Designing an antibody Fv against a phosphopantetheine-binding protein

The target is a phosphopantetheine-binding protein from the Rhizobium/Agrobacterium group, possibly one domain of it: GYVAPEGAVEETLAAIWADLLRVERVGRHDNFFELGGHSLLAVRAVNRLASVFTIDVTLRSLFERPIMTDQAAYIEARLAISVAPSQGHREIEI

The starting Fv, with its heavy (HC) and light (LC) chains each numbered sequentially: VH: QVQLVQSGAEVKKPGSSVKVSCKASGGFLRYVIISWVRQAPGQGLEWMGGIVPLYGRTNYAQKFQGRVTITADESTSTAYMELSSLRSEDTAVYYCARQDFGYSLNPFDYWGRGTLVTVSS VL: DIQMTQSPSTLSASVGDRVTITCRASEGLSDLVAWYQQKPGKAPKLLIYKASTLQSGVPSRFSGSRSGTEFTLTISSLQPDDFATYYCQQYYFNLSTFGGGTKVEIK

Here is the predicted structure of the unmutated complex.
């Protein structure tokens, strides 16, 4: 069933996927390709994600991690690469 | 209580640059985005770009790409916006605004009072 | 990027009127839409976020809704304090677009 996105990266990712796939919403466990994604849309998705998050997002990452939460985790890992090591201990909670 | 305190009004000549500051008086939250939004007299709000100090990442509206530079100094909890090659159309109030993303992605919940930049020959 | 087409640009109304302002997103079906109120000489104030969630401290006469790519701000019974300019905003992580604004004036 539908489980709502959690956190800023998932919320943004879900919004981008919903727009490109022309679906009403994208949940945590949704698969990009099962929602109607294909190679051209996958290219558009990774390019838009790279632009929005200002990181390198590979096409391979989406094919290997087509579930929304898995792709979000990939993006979060890429975001953290440019941060000091003390930031990588998942001090995300406020 | 966090407040966003902006630098004072500036008068600039065409072709020059302006750098506006925005200090978070209670310090940056760890999970914050600082955005810059401008408003020309009688016109609407226009997002220029933002910075995520935690990651050191910036993003810019396409219209301003190449002319705007946004930076942050975590030690002073201050963000900066520099706009180059100024034109009369750049006369506007420049706001900084905060977007918290620690728990969930929030819109702009705190705004500075704005900095008037006047570009005149 | 997403364009936010806001209408009307100007609206004349009387105290007590029900006021409706709309924004249409060009491509998105995202709930990441906010509404702001701005009075002359002041910074914008957040009213609604995630399309329909009321910001703390905002009077309950304000509400937001979504139908497809169309987002609506409603003021159920206009008060004197509500004469202002209103903006919609689509917001992502470090990427935003504002609508053109709606000035609500006294009739």
């Amino acid at each position: 069933g539908y489980v709502a996105p959690e956190g800023a990266v998932e919320e943004t990712l879900a919004a981008i996927w919903a727009d490109l796939l022309r679906v009403e919403r994208v949940g945590r466990h949704d698969n990009f390709f099962e929602l109607g994604g294909h190679s051209l849309l996958a290219v558009r998705a990774v390019n838009r994600l790279a632009s929005v998050f200002t990181i390198d997002v590979t096409l391979r990452s989406l094919f290997e991690r087509p579930i929304m939460t898995d792709q979000a985790a990939y993006i979060e890992a890429r975001l953290a690469i440019s941060v000091a090591p003390s930031q990588g201990h998942r001090e995300i909670e406020i | 209580q966090v407040q966003l305190v902006q630098s004072g009004a500036e008068v600039k000549k065409p072709g020059s640059s302006v750098k506006v500051s925005c200090k978070a008086s209670g310090g940056f939250l760890r999970y914050v985005i600082i955005s810059w939004v401008r408003q020309a007299p009688g016109q609407g709000l226009e997002w220029m770009g933002g910075i995520v100090p935690l990651y050191g990442r910036t993003n810019y509206a396409q219209k301003f790409q190449g002319r705007v530079t946004i930076t942050a100094d975590e030690s002073t909890s201050t963000a900066y916006m520099e706009l180059s090659s100024l034109r009369s159309e750049d006369t506007a109030v420049y706001y900084c605004a905060r977007q918290d993303f620690g728990y969930s992605l929030n819109p702009f919940d705190y705004w500075g009072r704005g900095t008037l930049v006047t570009v005149s020959s | 990027d997403i364009q936010m087409t806001q209408s009307p640009s100007t609206l004349s109304a009387s105290v007590g009127d029900r006021v409706t302002i709309t924004c249409r997103a060009s491509e998105g079906l995202s709930d990441l839409v906010a509404w702001y109120q701005q009075k002359p000489g002041k910074a914008p104030k957040l009213l609604i976020y995630k399309a329909s969630t009321l910001q703390s401290g905002v009077p309950s006469r304000f509400s937001g809704s979504r139908s497809g790519t169309e987002f609506t701000l409603t003021i159920s019974s206009l008060q004197p304090d509500d004469f202002a300019t209103y903006y919609c905003q689509q917001y992502y992580f470090n990427l935003s677009t504002f609508g053109g604004g709606t000035k609500v004036e006294i009739k």

All structures and changes in binding are computed rather than measured, and reflect how a model rates each variant's predicted interface.

What does HC R30Y/L105F do to the starting design?

Result: Predicted affinity is about the same, so the start remains the working design. HC Tyr30 loses the arginine's hydrogen bond to target Gln87. HC Phe105 still lies against target Ala8, but meets Glu11 through packing instead of a backbone hydrogen bond. Gains and losses elsewhere may help even things out.

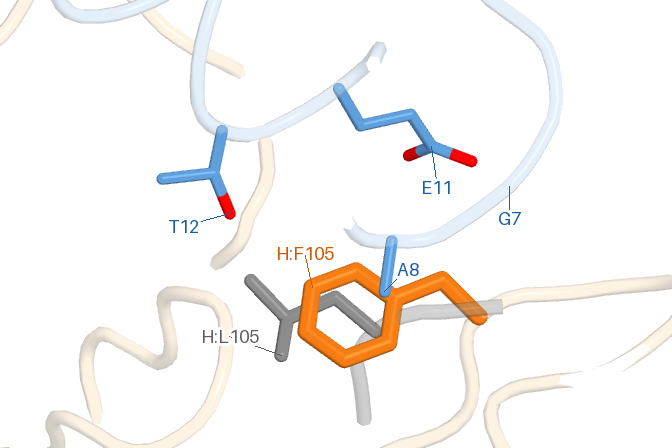
HC L105F near target Ala8 and Glu11, with the old side chain gray, the new one orange and target residues blue. Here and below, any dashes link polar atoms that lie close in one sampled model; the discussion ignores those that don't recur across predictions.

How does HC L105I fare with LC Y92N?

Result: Predicted affinity is lower. HC Leu105 touches target Ala8 and Glu11, while LC Tyr92 covers the target's helical Thr12, Ala15, Ile16 and Val52. A small, polar asparagine probably suits that largely nonpolar patch poorly, but the variant cannot be placed reliably and neither mutation is isolated.

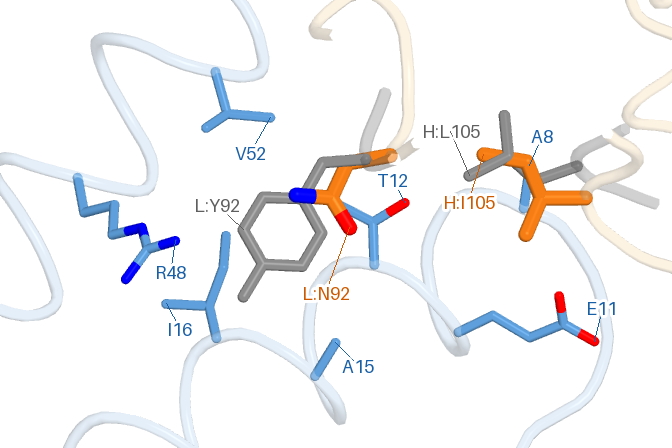
LC Y92N and HC L105I with target Ala8, Ala15, Ile16 and Val52.

What follows from LC G28D, in CDR-L1?

Result: Predicted affinity is far lower, with no dependable model of the complex. The LC Gly28 backbone hydrogen-bonds to target Asp19, so an aspartate here may bring like charges together or disturb a loop shape that glycine allows.

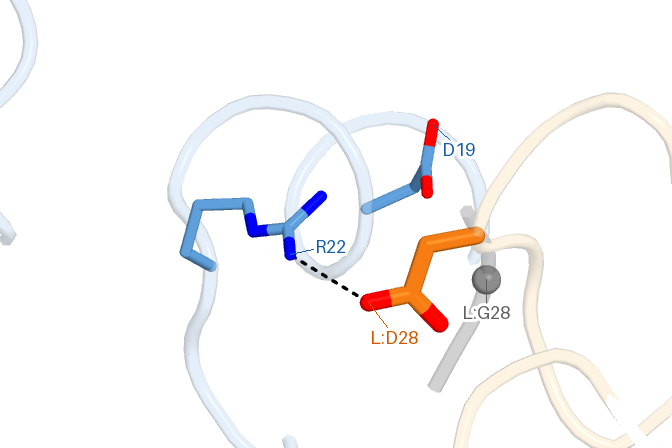
LC G28D beside target Asp19 and Arg22.

And LC S30G/F93P?

Result: The pair gives far lower predicted affinity and an uncertain placement. LC Ser30 rests on target Ala15, and LC Phe93 contacts target Ala8, Thr12 and Phe53, with a backbone hydrogen bond to Thr12. Proline removes the aromatic ring and constrains that backbone, a plausible cost, though the glycine may contribute.

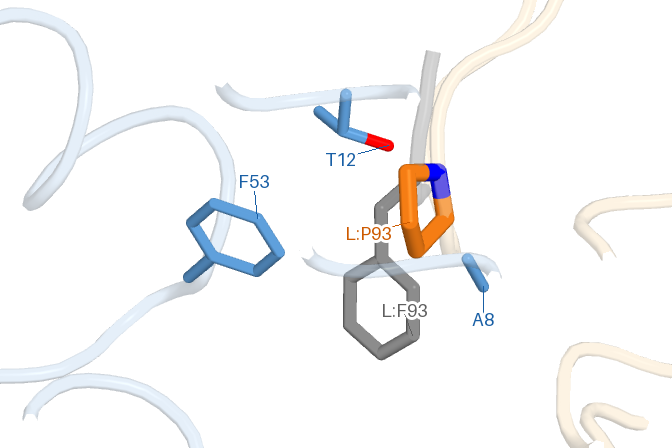
LC F93P with target Ala8, Thr12 and Phe53.

What happens in CDR-H2 with HC Y55L/R57S?

Result: Predicted affinity is lower. HC Tyr55 lies against target Leu79, Ala80 and Val83, while HC Arg57 hydrogen-bonds to target Ser82 and the backbone of Thr54 and Arg78. Shorter side chains may not span those distances, although the new contacts are unresolved.

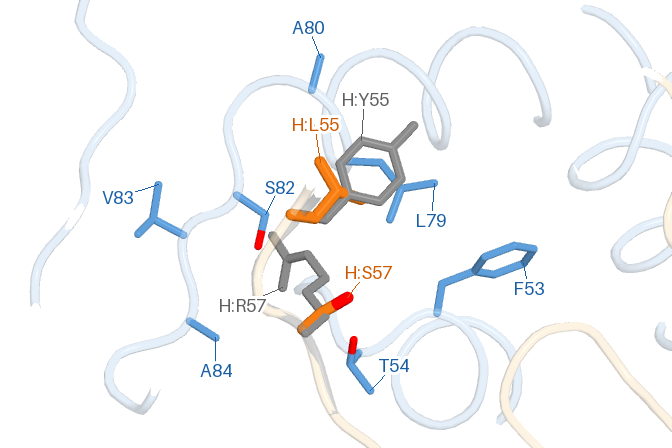
HC Y55L/R57S near target Thr54, Leu79, Ala80 and Ser82.

Suppose CDR-H3 takes HC Y103G?

Result: Predicted affinity is far higher, and this becomes the working design. HC Tyr103 only grazes target Gly7, whereas glycine forms a backbone-to-backbone hydrogen bond with target Ala8. The binder shifts, and LC Phe93 gains contact with target Leu79. Removing the side chain probably lets the two main chains approach.

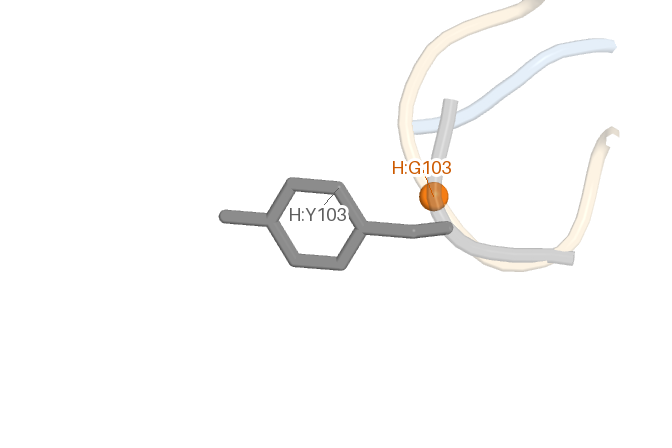
Close-up of HC Y103G.

What about HC T58S/G103S/L105I?

Result: Against the new working design, predicted affinity is far lower. The binder moves, and HC Ser103 merely brushes target Gly7, without the hydrogen bond to Ala8. HC position 58 stays marginal and Ile105 retains the leucine's contacts. The lost bond is a suspect, but the other mutations may share the cost.

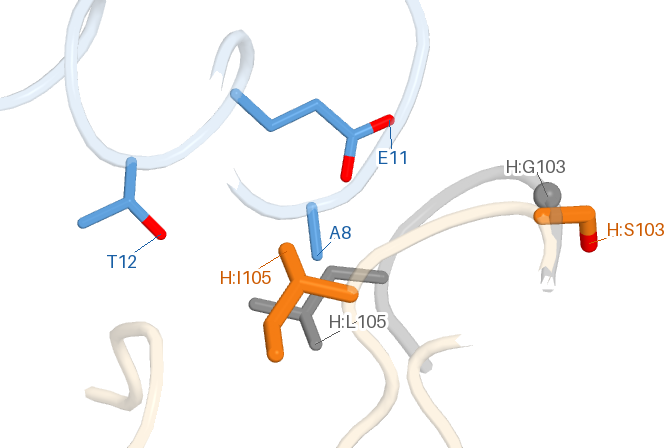
HC G103S/L105I with target Ala8, Glu11 and Thr12.

How does HC G103S/S104R compare?

Result: It has lower predicted affinity than the working design. The binder shifts and the bond to target Ala8 again disappears. HC Arg104 leans on target Glu11 without the hydrogen bond that serine makes, so opposite charges alone do not guarantee a salt bridge.

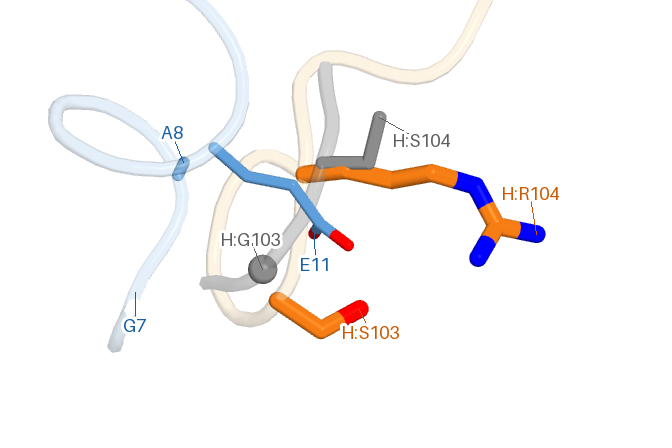
HC G103S/S104R near target Gly7, Ala8 and Glu11, with the old binder laid onto the new pose.

What does HC L105I do alone?

Result: Predicted affinity is lower. Like leucine, isoleucine touches target Ala8 and makes a backbone hydrogen bond to Glu11, and it even adds packing against Glu11. The contacts do not explain the decline.

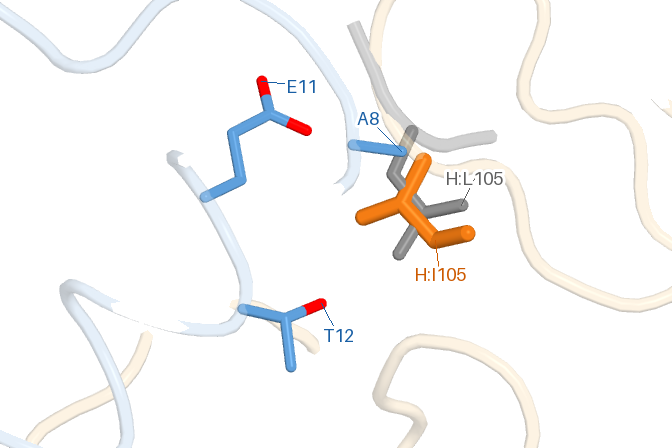
HC L105I beside target Ala8, Glu11 and Thr12.

Where does HC R57T/S104N/L105K lead?

Result: To far lower predicted affinity. HC Thr57 loses the arginine's hydrogen bonds to the target backbone, HC Asn104 bonds to target Gly7 instead of Glu11, and HC Lys105 finds no lasting partner. The repositioned binder gains other hydrogen bonds, which apparently cannot compensate.

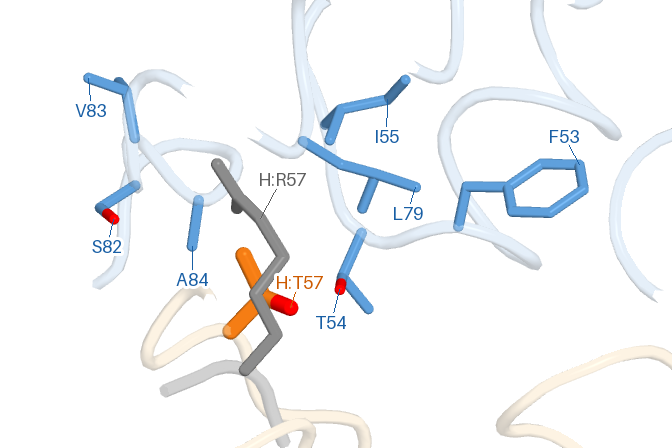
HC R57T with target Thr54, Ile55 and Leu79.

What is the effect of HC T58A?

Result: Predicted affinity is essentially unchanged, and the mutation is not kept. Threonine and alanine both only skim target Thr54, suggesting that the hydroxyl contributes little here.

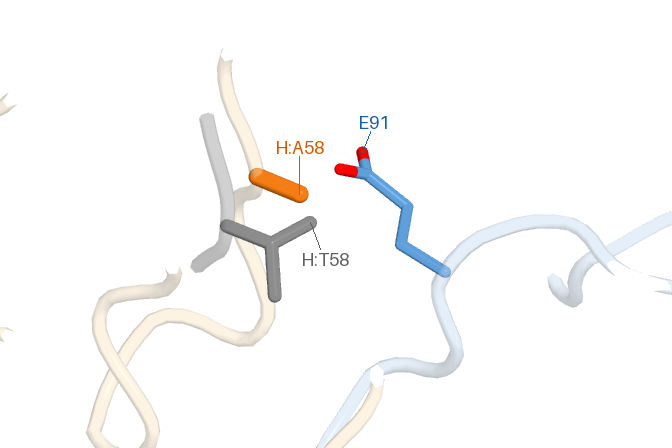
HC T58A with target Glu91.

What of HC T58P/F101I together with LC Y92T?

Result: Predicted affinity is far lower, and the complex is poorly defined. The mutations remove the HC Phe101 ring from target Ala8 and the LC Tyr92 ring from target Thr12, Ala15 and Ile16. Either loss could matter, as could a proline constraining CDR-H2.

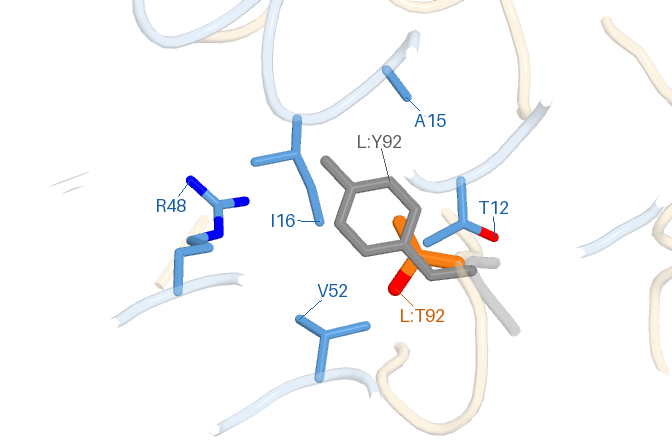
LC Y92T near target Thr12, Ala15 and Ile16.

How does the interface respond to HC R57Y?

Result: This single mutation leaves predicted affinity far lower, with no trustworthy placement. HC Arg57 hydrogen-bonds to the backbone of target Thr54, Arg78 and Leu79 while lying along Ile55 and Leu79. Tyrosine offers bulk, but probably cannot replace a flexible side chain that donates hydrogen bonds in several directions.

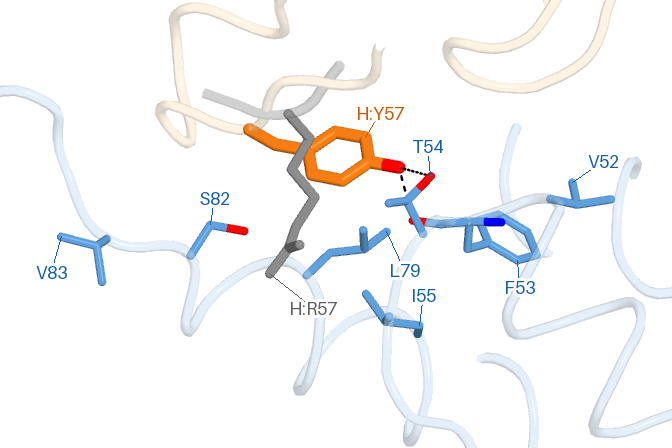
HC R57Y with target Thr54, Ile55 and Leu79.

What comes of HC Y55N/T58I/S104K?

Result: Predicted affinity is far lower. The mutations take away the HC Tyr55 ring on target Leu79 and Ala80 and the HC Ser104 hydroxyl by target Glu11, and alter the peripheral HC position 58. The new arrangement is uncertain, and the effects cannot be separated.

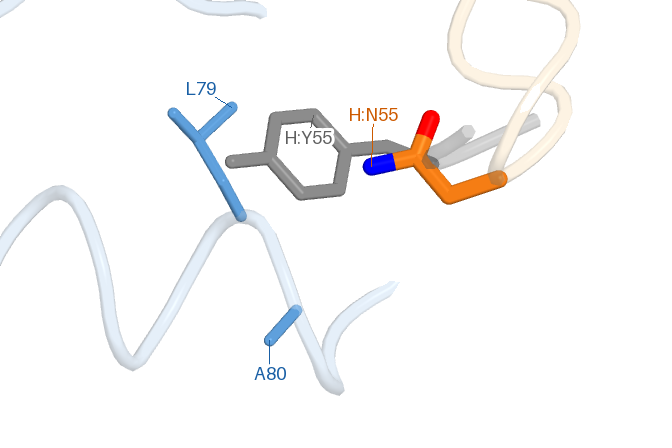
HC Y55N near target Leu79 and Ala80, with the variant laid onto the earlier design's pose.

What if HC F101Y is combined with LC A51G/F93W?

Result: Predicted affinity is higher, and all three enter the working design. LC Trp93 gives up a backbone hydrogen bond to target Thr12 but keeps Phe53 and Leu79 and reaches Ala8, Val9 and Val52. HC Tyr101 stays on target Ala8, and LC position 51 has no steady contact either way. The larger ring may fill the hydrophobic patch better, though it is not tested alone and hydrogen bonds also appear elsewhere.

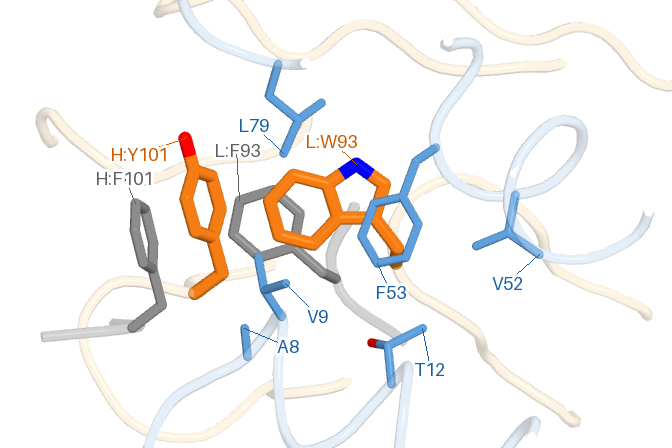
LC F93W and HC F101Y with target Ala8, Val9, Val52, Phe53 and Leu79.

How does HC T58A/P107G turn out?

Result: Predicted affinity is higher, and both mutations are carried forward. HC position 58 still only grazes target Thr54, and neither residue at HC position 107 engages the target. Since T58A alone is neutral earlier, a freer CDR-H3 is a possible cause, but the contacts show no reason.

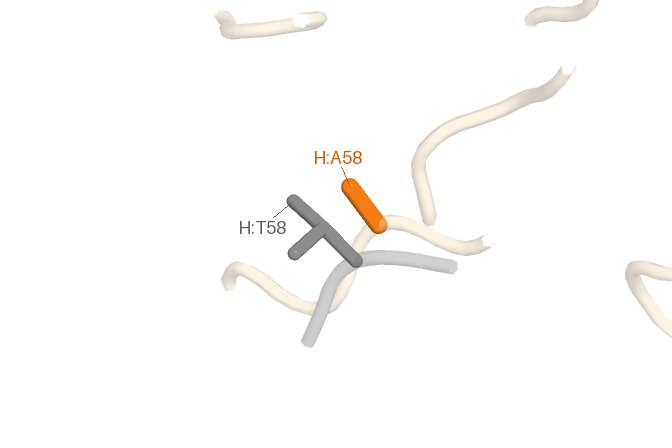
Close-up of HC T58A.

What does HC L105I do in this setting?

Result: Predicted affinity holds about level, so leucine stays. Both residues touch target Ala8 and hydrogen-bond through their backbone to Glu11. The earlier penalty for this mutation appears to depend on the surrounding sequence.

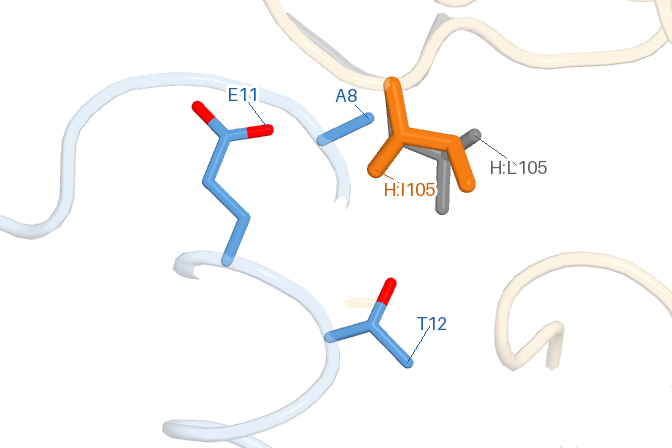
HC L105I near target Ala8, Glu11 and Thr12.

The best design carries HC T58A/F101Y/Y103G/P107G and LC A51G/F93W, with a confidently modelled interface and far higher predicted affinity than the start: VH: QVQLVQSGAEVKKPGSSVKVSCKASGGFLRYVIISWVRQAPGQGLEWMGGIVPLYGRANYAQKFQGRVTITADESTSTAYMELSSLRSEDTAVYYCARQDYGGSLNGFDYWGRGTLVTVSS VL: DIQMTQSPSTLSASVGDRVTITCRASEGLSDLVAWYQQKPGKAPKLLIYKGSTLQSGVPSRFSGSRSGTEFTLTISSLQPDDFATYYCQQYYWNLSTFGGGTKVEIK

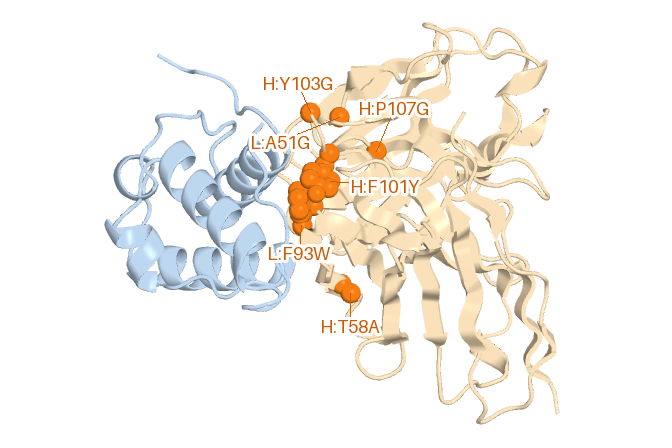
The final complex, with the target pale blue, the binder pale orange and side chains that differ from the start as orange spheres.

Against this target, the predictions favor aromatic cover for the nonpolar helical surfaces: LC Trp93 over target Val9, Val52, Phe53 and Leu79, LC Tyr92 over target Ala15 and Ile16, and HC Tyr55 and Tyr101 on target Leu79 and Ala8, respectively. That evidence comes from combined mutations. Single mutations support arginine at HC 57 for bonding to the target backbone, and glycine at HC 103 and LC 28, where the binder's main chain meets target Ala8 and Asp19. Target Glu11 is held by HC Ser104, the HC Leu105 backbone and a salt bridge from LC Lys50.

The predictions argue against an acidic residue at LC 28, tyrosine or probably even serine at HC 103, replacing HC Arg57, and combinations that shrink the aromatic contacts or put long basic side chains at HC 104.